Researcher: The target is a PIN domain-containing protein from Sphingomonadaceae.

Target sequence: MKAVDTNILARFILADDEHQSAMASEILGAPVWVSLTVWLELGWVLSKRAALGRAMVADAIETLLQLGTIHTADRDGLSWAVTRYREGADWADMIHLVSARSVADGFVTFDRGIAIHAGQSPVPVETLI

Starting minibinder: MTEEKKFLLKLFKNILSVYSGILSDEDIEEAEDIFEDILENNDGASPSEYFEAMRLILKIFLERQ

Modelled complex:
């Protein structure tokens, strides 16, 4: 199984370069690994560099999560993160919470926005005063 | 066809190509034609509604296997 970088996923979603999009589709025809850091970067690439609206970024990431060939560490955590992102959460913040679930009992921050936007977080969120 | 609809059609073709080992060429072509019809005959659908249509079409064709 091969790991893929962000640009493989971006070319597949955006379909903006016929040759590279076709190569990305061929790669995604076999099992691939997508790390949490790639998911984090992808949200930024789609929202900031491709200027897709929040709902379309969420739809695109959800589409990738539903592909039968994409393997990742925490699919349920990522689905939760997509739901929070649709509701206005910061994508990177939600990925940090997903990443913490496997190794931490809680997430500590000065940012009240994280706990508010996380809703039912995969780890307890402690906001420091 | 609008630029957004052209984008969605290209994306659906890419999605279907992931399943080319499972779906026949005839099934892929039929699925593409159904989605293209939906794009051309539905004014005012949201992008999320088109993504749902992609998912449902794909589910139908995968279940036929």
């Amino acid at each position: 199984m091969k790991a893929v970088d962000t640009n493989i996923l971006a070319r597949f979603i955006l379909a903006d370069d016929e040759h590279q999009s076709a190569m990305a589709s061929e790669i995604l025809g076999a099992p691939v690994w997508v790390s949490l850091t790639v998911w984090l970067e992808l949200g930024w690439v789609l929202s900031k560099r491709a200027a897709l609206g929040r709902a379309m970024v969420a739809d695109a990431i959800e589409t990738l999560l539903q592909l039968g060939t994409i393997h990742t560490a925490d699919r349920d955590g990522l689905s939760w993160a997509v739901t929070r992102y649709r509701e206005g959460a910061d994508w990177a913040d939600m990925i940090h919470l997903v990443s913490a679930r496997s190794v931490a009992d809680g997430f500590v921050t000065f940012d009240r926005g994280i706990a508010i936007h996380a809703g039912q977080s995969p780890v307890p969120v402690e906001t420091l005063i | 066809m609008t630029e957004e609809k052209k984008f969605l059609l290209k994306l659906f073709k890419n999605i279907l190509s992931v399943y080319s080992g499972i779906l026949s060429d005839e099934d892929i072509e039929e699925a593409e034609d159904i989605f293209e019809d939906i794009l051309e005959n539905n004014d005012g659908a949201s992008p999320s509604e088109y993504f749902e249509a992609m998912r449902l079409i794909l589910k139908i064709f995968l279940e036929r296997q």

Modeller: Every structure and binding outcome here is computed rather than measured.

Researcher: The first trial is S46T/S48H/Q65N. Binder Ser48, in helix 3, hydrogen-bonds to target Asp59; the other two lack steady contacts. Could this tighten the hold?

Modeller: No, the predicted hold stays similar, so the starting design remains. His48 keeps the bond and adds packing against Asp59, without evident benefit.

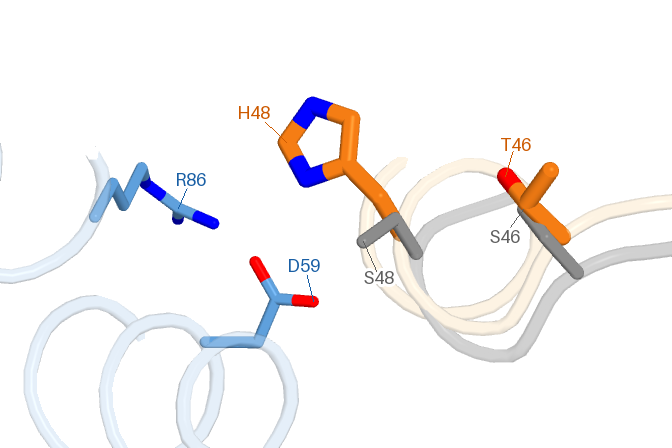
S48H and S46T with target Asp59 and Arg86, showing old side chains in gray, new ones in orange and target residues in blue. Here and below, any dashes link polar atoms that lie close in one sampled model; a bond that most other predictions lack is treated as absent in the text.

Researcher: Next is N14D/F51M. In helix 1, Asn14 hydrogen-bonds to target Ser21, Ser25 and the Phe12 backbone. Phe51, in helix 3, rests against target Asp59. Does this reduce the hold?

Modeller: Yes, the predicted hold drops sharply, leaving no reliable binding pose. Aspartate lacks asparagine's donor group and methionine lacks a flat ring, so either could be responsible.

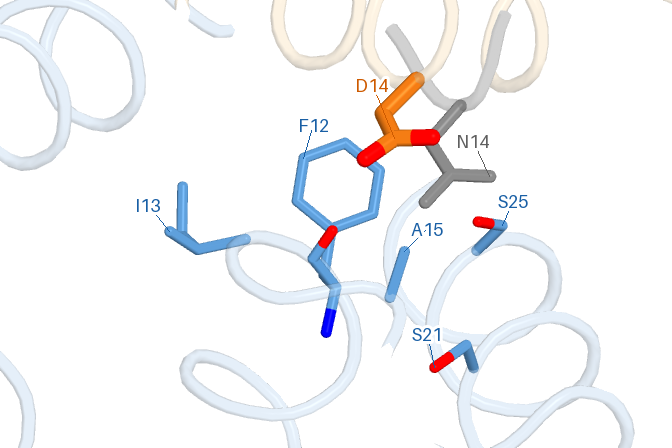
N14D with target Phe12, Ser21 and Ser25.

Researcher: In helix 3, Pro47 touches target Met56 and Arg55 grazes target Gln66. Does P47V/R55H retain less affinity?

Modeller: No, it is predicted to hold more, and becomes the best design so far. Val47 keeps the Met56 contact, while His55 hydrogen-bonds to target Thr63 and Gln66. The compact ring probably positions its polar atoms better than flexible arginine.

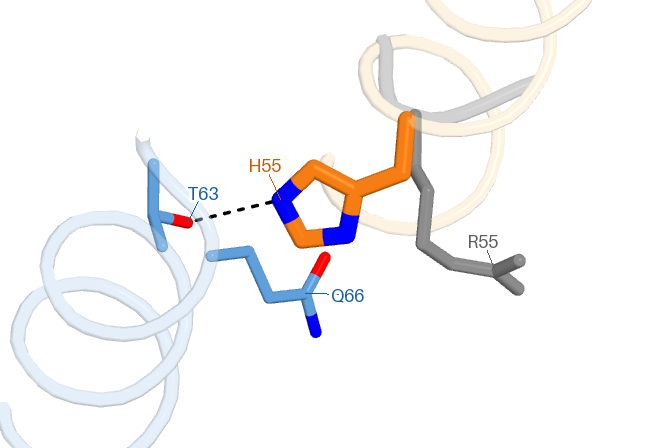
R55H with target Thr63 and Gln66.

Researcher: Binder Phe7 lies against target Leu14 and Met56, and Phe51 against Asp59. How does F7L/F51M compare?

Modeller: It falls far short in the prediction, with no dependable placement. Both swaps remove rings. F51M has now featured in two setbacks, which casts suspicion on it without isolating it.

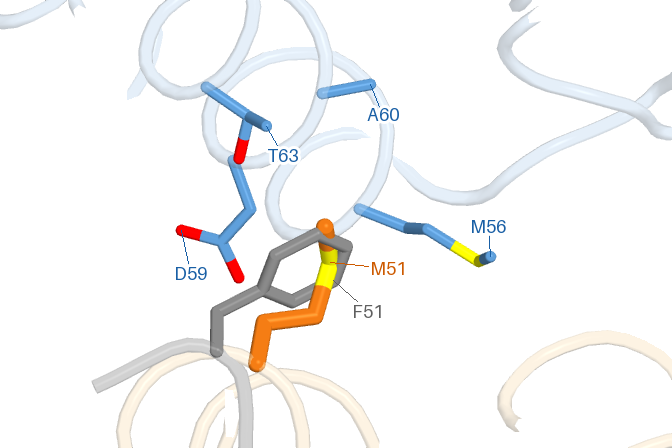
F51M with target Met56, Asp59, Ala60 and Thr63.

Researcher: Could E40I/V47I/H55R tighten the hold? Glu40, in helix 2, has no lasting contact, Val47 touches target Met56, and His55 bonds to target Thr63 and Gln66.

Modeller: No, the modelled hold is looser, so the swaps are dropped. Ile47 still meets Met56, but Arg55 only brushes its neighbours. Losing histidine's hydrogen bonds is the likeliest cause.

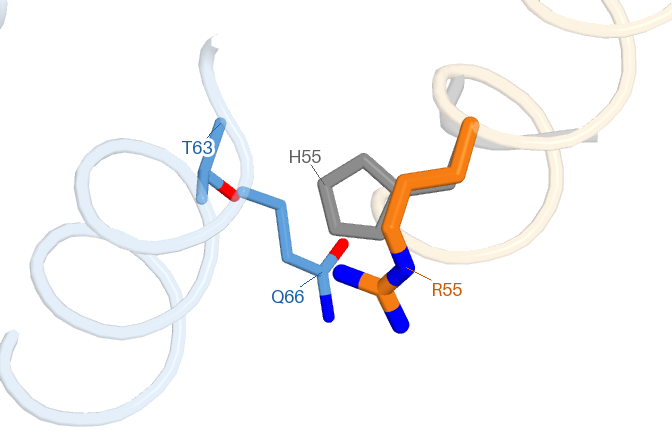
H55R with target Thr63 and Gln66.

Researcher: In helix 1, Leu11 touches target Ile13, and Val18 touches target Phe12 and Leu28. Does L11F/V18S reduce the hold?

Modeller: No, the predicted hold becomes firmer, and both swaps carry forward. Phe11 reaches target Phe12, Ile13, Ala60 and Thr63, while Ser18 keeps valine's partners. The larger ring plausibly fills this mostly nonpolar patch better, although binder Ile15 loses contact with Thr63.

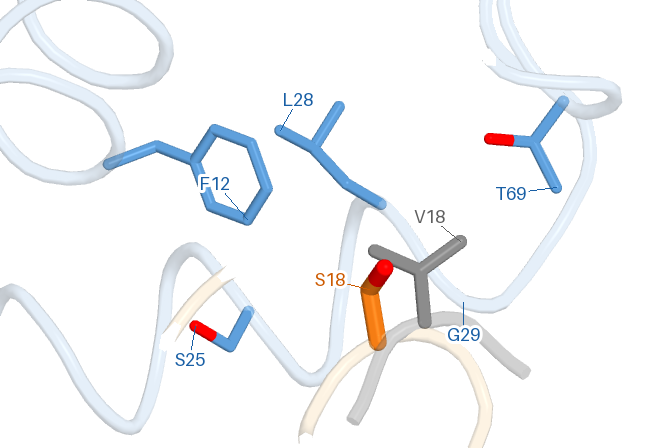
V18S with target Phe12 and Leu28.

Researcher: Binder Leu8 touches target Met56, Lys10 touches target Ala15, and Asn14 still bonds to target Phe12, Ser21 and Ser25. Does L8T/K10I/N14V retain less affinity?

Modeller: Yes, far less is predicted, and no convincing complex forms. Valine cannot make asparagine's side-chain hydrogen bonds, a plausible cause, though the other swaps may contribute.

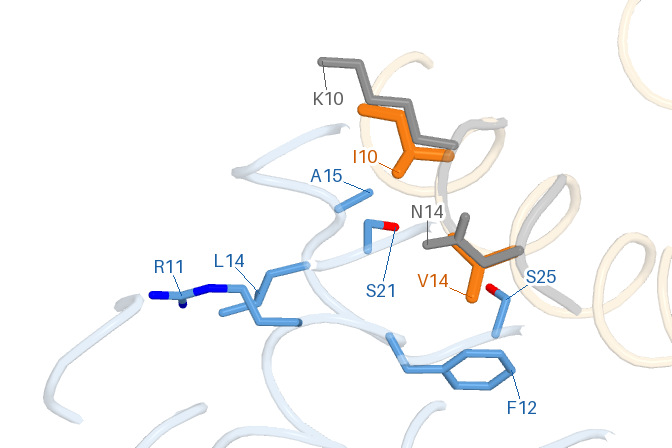
N14V and K10I, overlaid on the earlier pose, with target Phe12, Ala15, Ser21 and Ser25.

Researcher: Binder Phe11 sits against target Phe12, Ile13, Ala60 and Thr63, and Tyr19 against target Leu67. How does F11Y/Y19E compare?

Modeller: It falls well short in the model, without a trustworthy pose. Both swaps bring polarity to greasy surfaces, a hydroxyl at 11 and a charge at 19, which may be costly to bury.

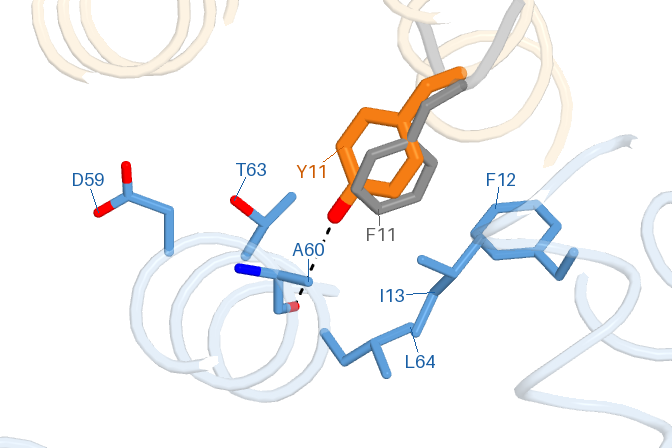
F11Y with target Phe12, Ile13, Ala60 and Thr63.

Researcher: F11L/E63A changes that same ring and the binder's Glu63, which has no steady target contact. Could it tighten the hold?

Modeller: No, the predicted hold is much looser and the placement uncertain. Leucine probably fills less of the patch, but earlier designs tolerated it, so contacts do not explain the size of the drop.

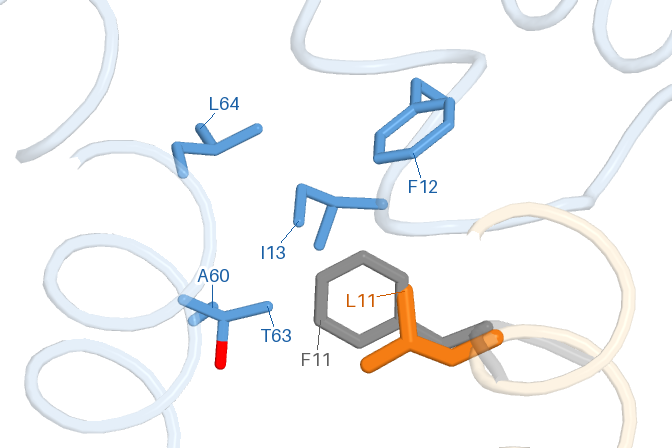
F11L with target Phe12, Ile13, Ala60 and Thr63.

Researcher: Binder Phe7 now touches target Ile13, Leu14 and Met56, Lys10 touches Ala15, and Ser48 bonds to Asp59. Does F7H/K10R/S48T reduce the hold?

Modeller: No, it is predicted to become firmer, making this the best design so far. His7 keeps some packing and hydrogen-bonds to the backbone of target Ile13 and Leu14. Arg10 bonds to the Ala15 backbone, and Thr48 both bonds to and leans on Asp59. Together these gains apparently outweigh a few losses, including binder Asn14's bond to target Ser21.

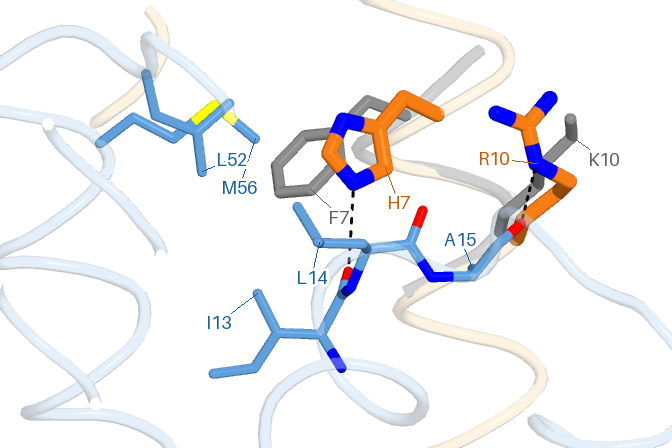
F7H and K10R with target Ile13, Leu14, Ala15 and Met56.

Researcher: Binder Leu8 now just grazes target Met56, Tyr19 touches Leu67, and Thr48 engages Asp59. Does L8M/Y19I/T48R retain less affinity?

Modeller: Yes, much less in the prediction, with no settled pose. Arginine might seem suited to Asp59, but it could be too long or be repelled by target Arg86. Losing the Tyr19 ring is another candidate.

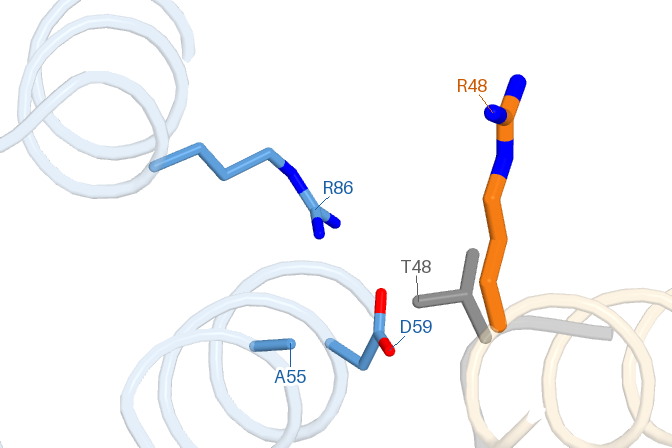
T48R, overlaid on the earlier pose, with target Asp59 and Arg86.

Researcher: Binder Ile15 lies against target Phe12, and Thr48 bonds to Asp59. How does I15E/T48D compare?

Modeller: Its computed affinity falls far short, and it cannot be placed reliably. Glu15 would press a charge against a nonpolar ring, and Asp48 would face another acid. Either could be disruptive.

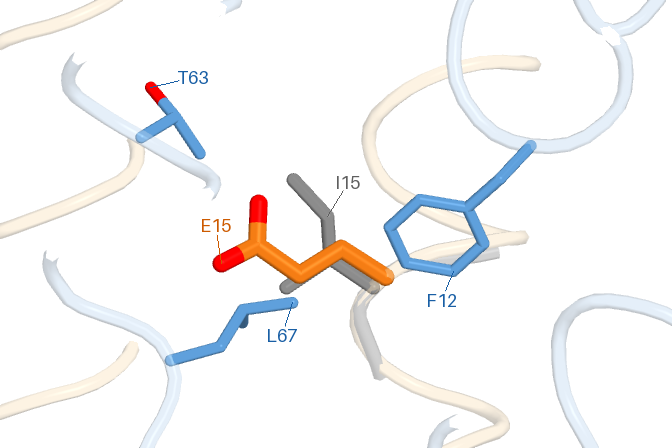
I15E, overlaid on the earlier pose, with target Phe12, Thr63 and Leu67.

Researcher: Binder Arg10 bonds to the backbone of target Ala15, and Thr48 to Asp59. Could R10K/T48H tighten the hold?

Modeller: No, the predicted hold is far looser, without a credible pose. Arginine's backbone bond may be missed, yet Lys10 and His48 were tolerated together in the first trial, so the contacts leave this largely unexplained.

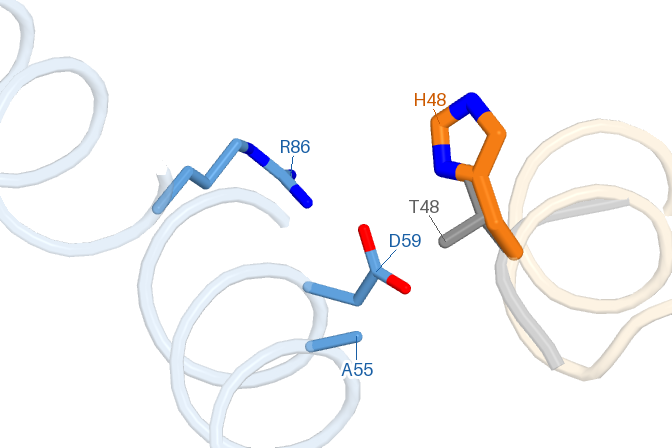
T48H, overlaid on the earlier pose, with target Ala55, Asp59 and Arg86.

Researcher: In helix 1, Ser17 skims target Ser25, and Ser18 now touches only target Phe12. Does S17G/S18V reduce the hold?

Modeller: No, the modelled hold becomes firmer, and both swaps stay. Gly17 makes little contact, but Val18 reaches target Phe12 and Leu28, and binder Ile15 regains target Thr63. Valine probably suits this nonpolar surface better, suggesting that the earlier L11F/V18S gain came from the ring.

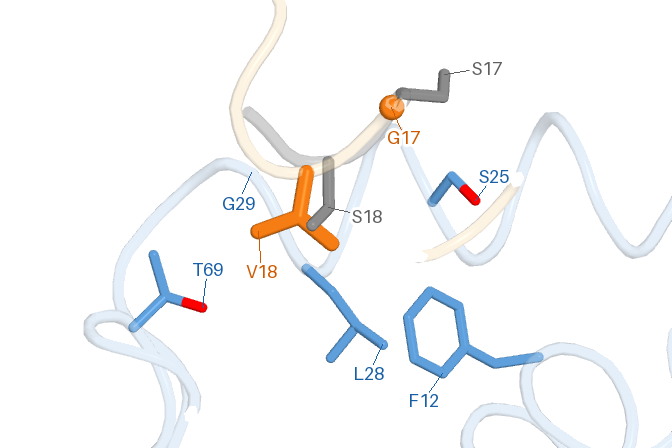
S18V and S17G with target Phe12, Ser25 and Leu28.

Researcher: Binder Phe11 touches target Phe12, Ile13 and Ala60, while Ile15 touches Phe12 and Thr63. Does F11R/I15T retain less affinity?

Modeller: Yes, far less is predicted, and no clear pose emerges. Putting a charge and a smaller polar side chain into the hydrophobic centre probably undermines its packing.

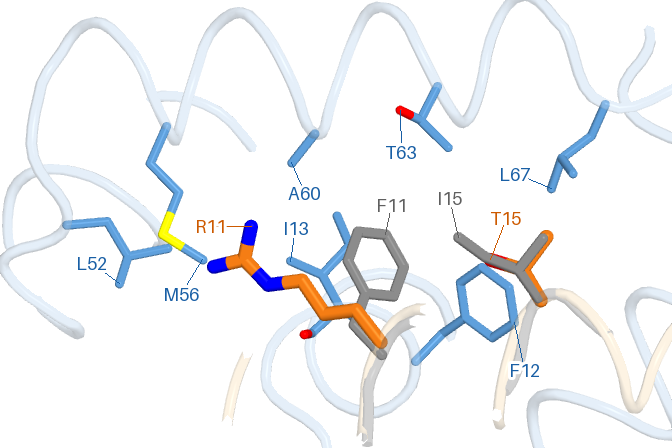
F11R and I15T, overlaid on the earlier pose, with target Phe12, Ile13, Ala60 and Thr63.

Researcher: F11I/V18Q replaces that ring and binder Val18, which touches target Phe12 and Leu28. How does it compare?

Modeller: It falls far short in the prediction, with no reliable arrangement. Isoleucine may not fill the ring's space, and glutamine is longer and more polar than valine. Their effects cannot be separated.

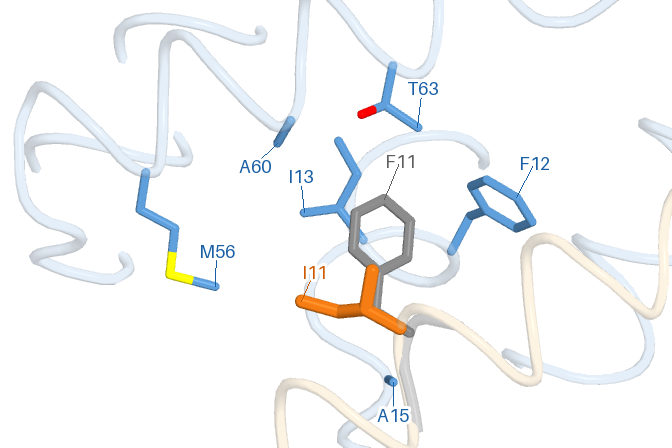
F11I, overlaid on the earlier pose, with target Phe12, Ile13 and Ala60.

Researcher: Which design is best overall?

Modeller: The one carrying F7H/K10R/L11F/S17G/P47V/S48T/R55H, with Val18 restored. It has a confidently modelled interface and is predicted to bind far better than the start.

Final sequence: MTEEKKHLLRFFKNILGVYSGILSDEDIEEAEDIFEDILENNDGASVTEYFEAMHLILKIFLERQ

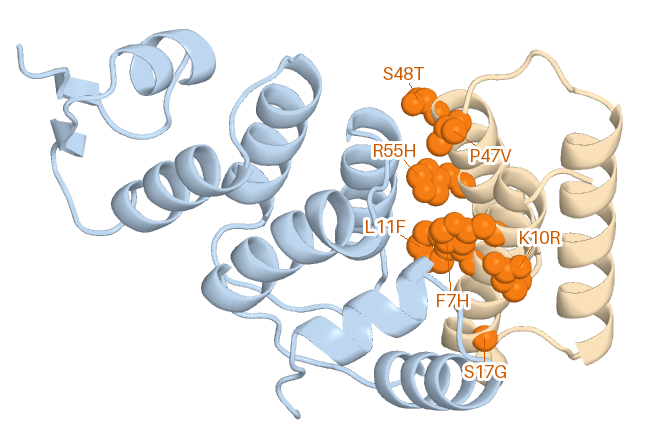
The final complex, with the target pale blue, the binder pale orange and side chains differing from the start as orange spheres.

Researcher: What does this target want from a binder?

Modeller: The predictions favor a nonpolar cluster of binder Phe11, Ile15 and Val18 around target Phe12. Beside it, binder Tyr19 covers target Leu67, Val47 meets Met56, and Phe51 lies across Asp59 and Ala60.

They also favor well-placed hydrogen bonds. Binder His7, Arg10 and Asn14 engage the target backbone from Phe12 to Ala15. Small, neutral Thr48 pairs with target Asp59, and His55 with target Thr63.

They disfavor charges in the nonpolar cluster or at binder position 48, and replacing Asn14 or the rings at 11, 19 and 51. Every trial combined swaps, so these individual preferences remain inferences.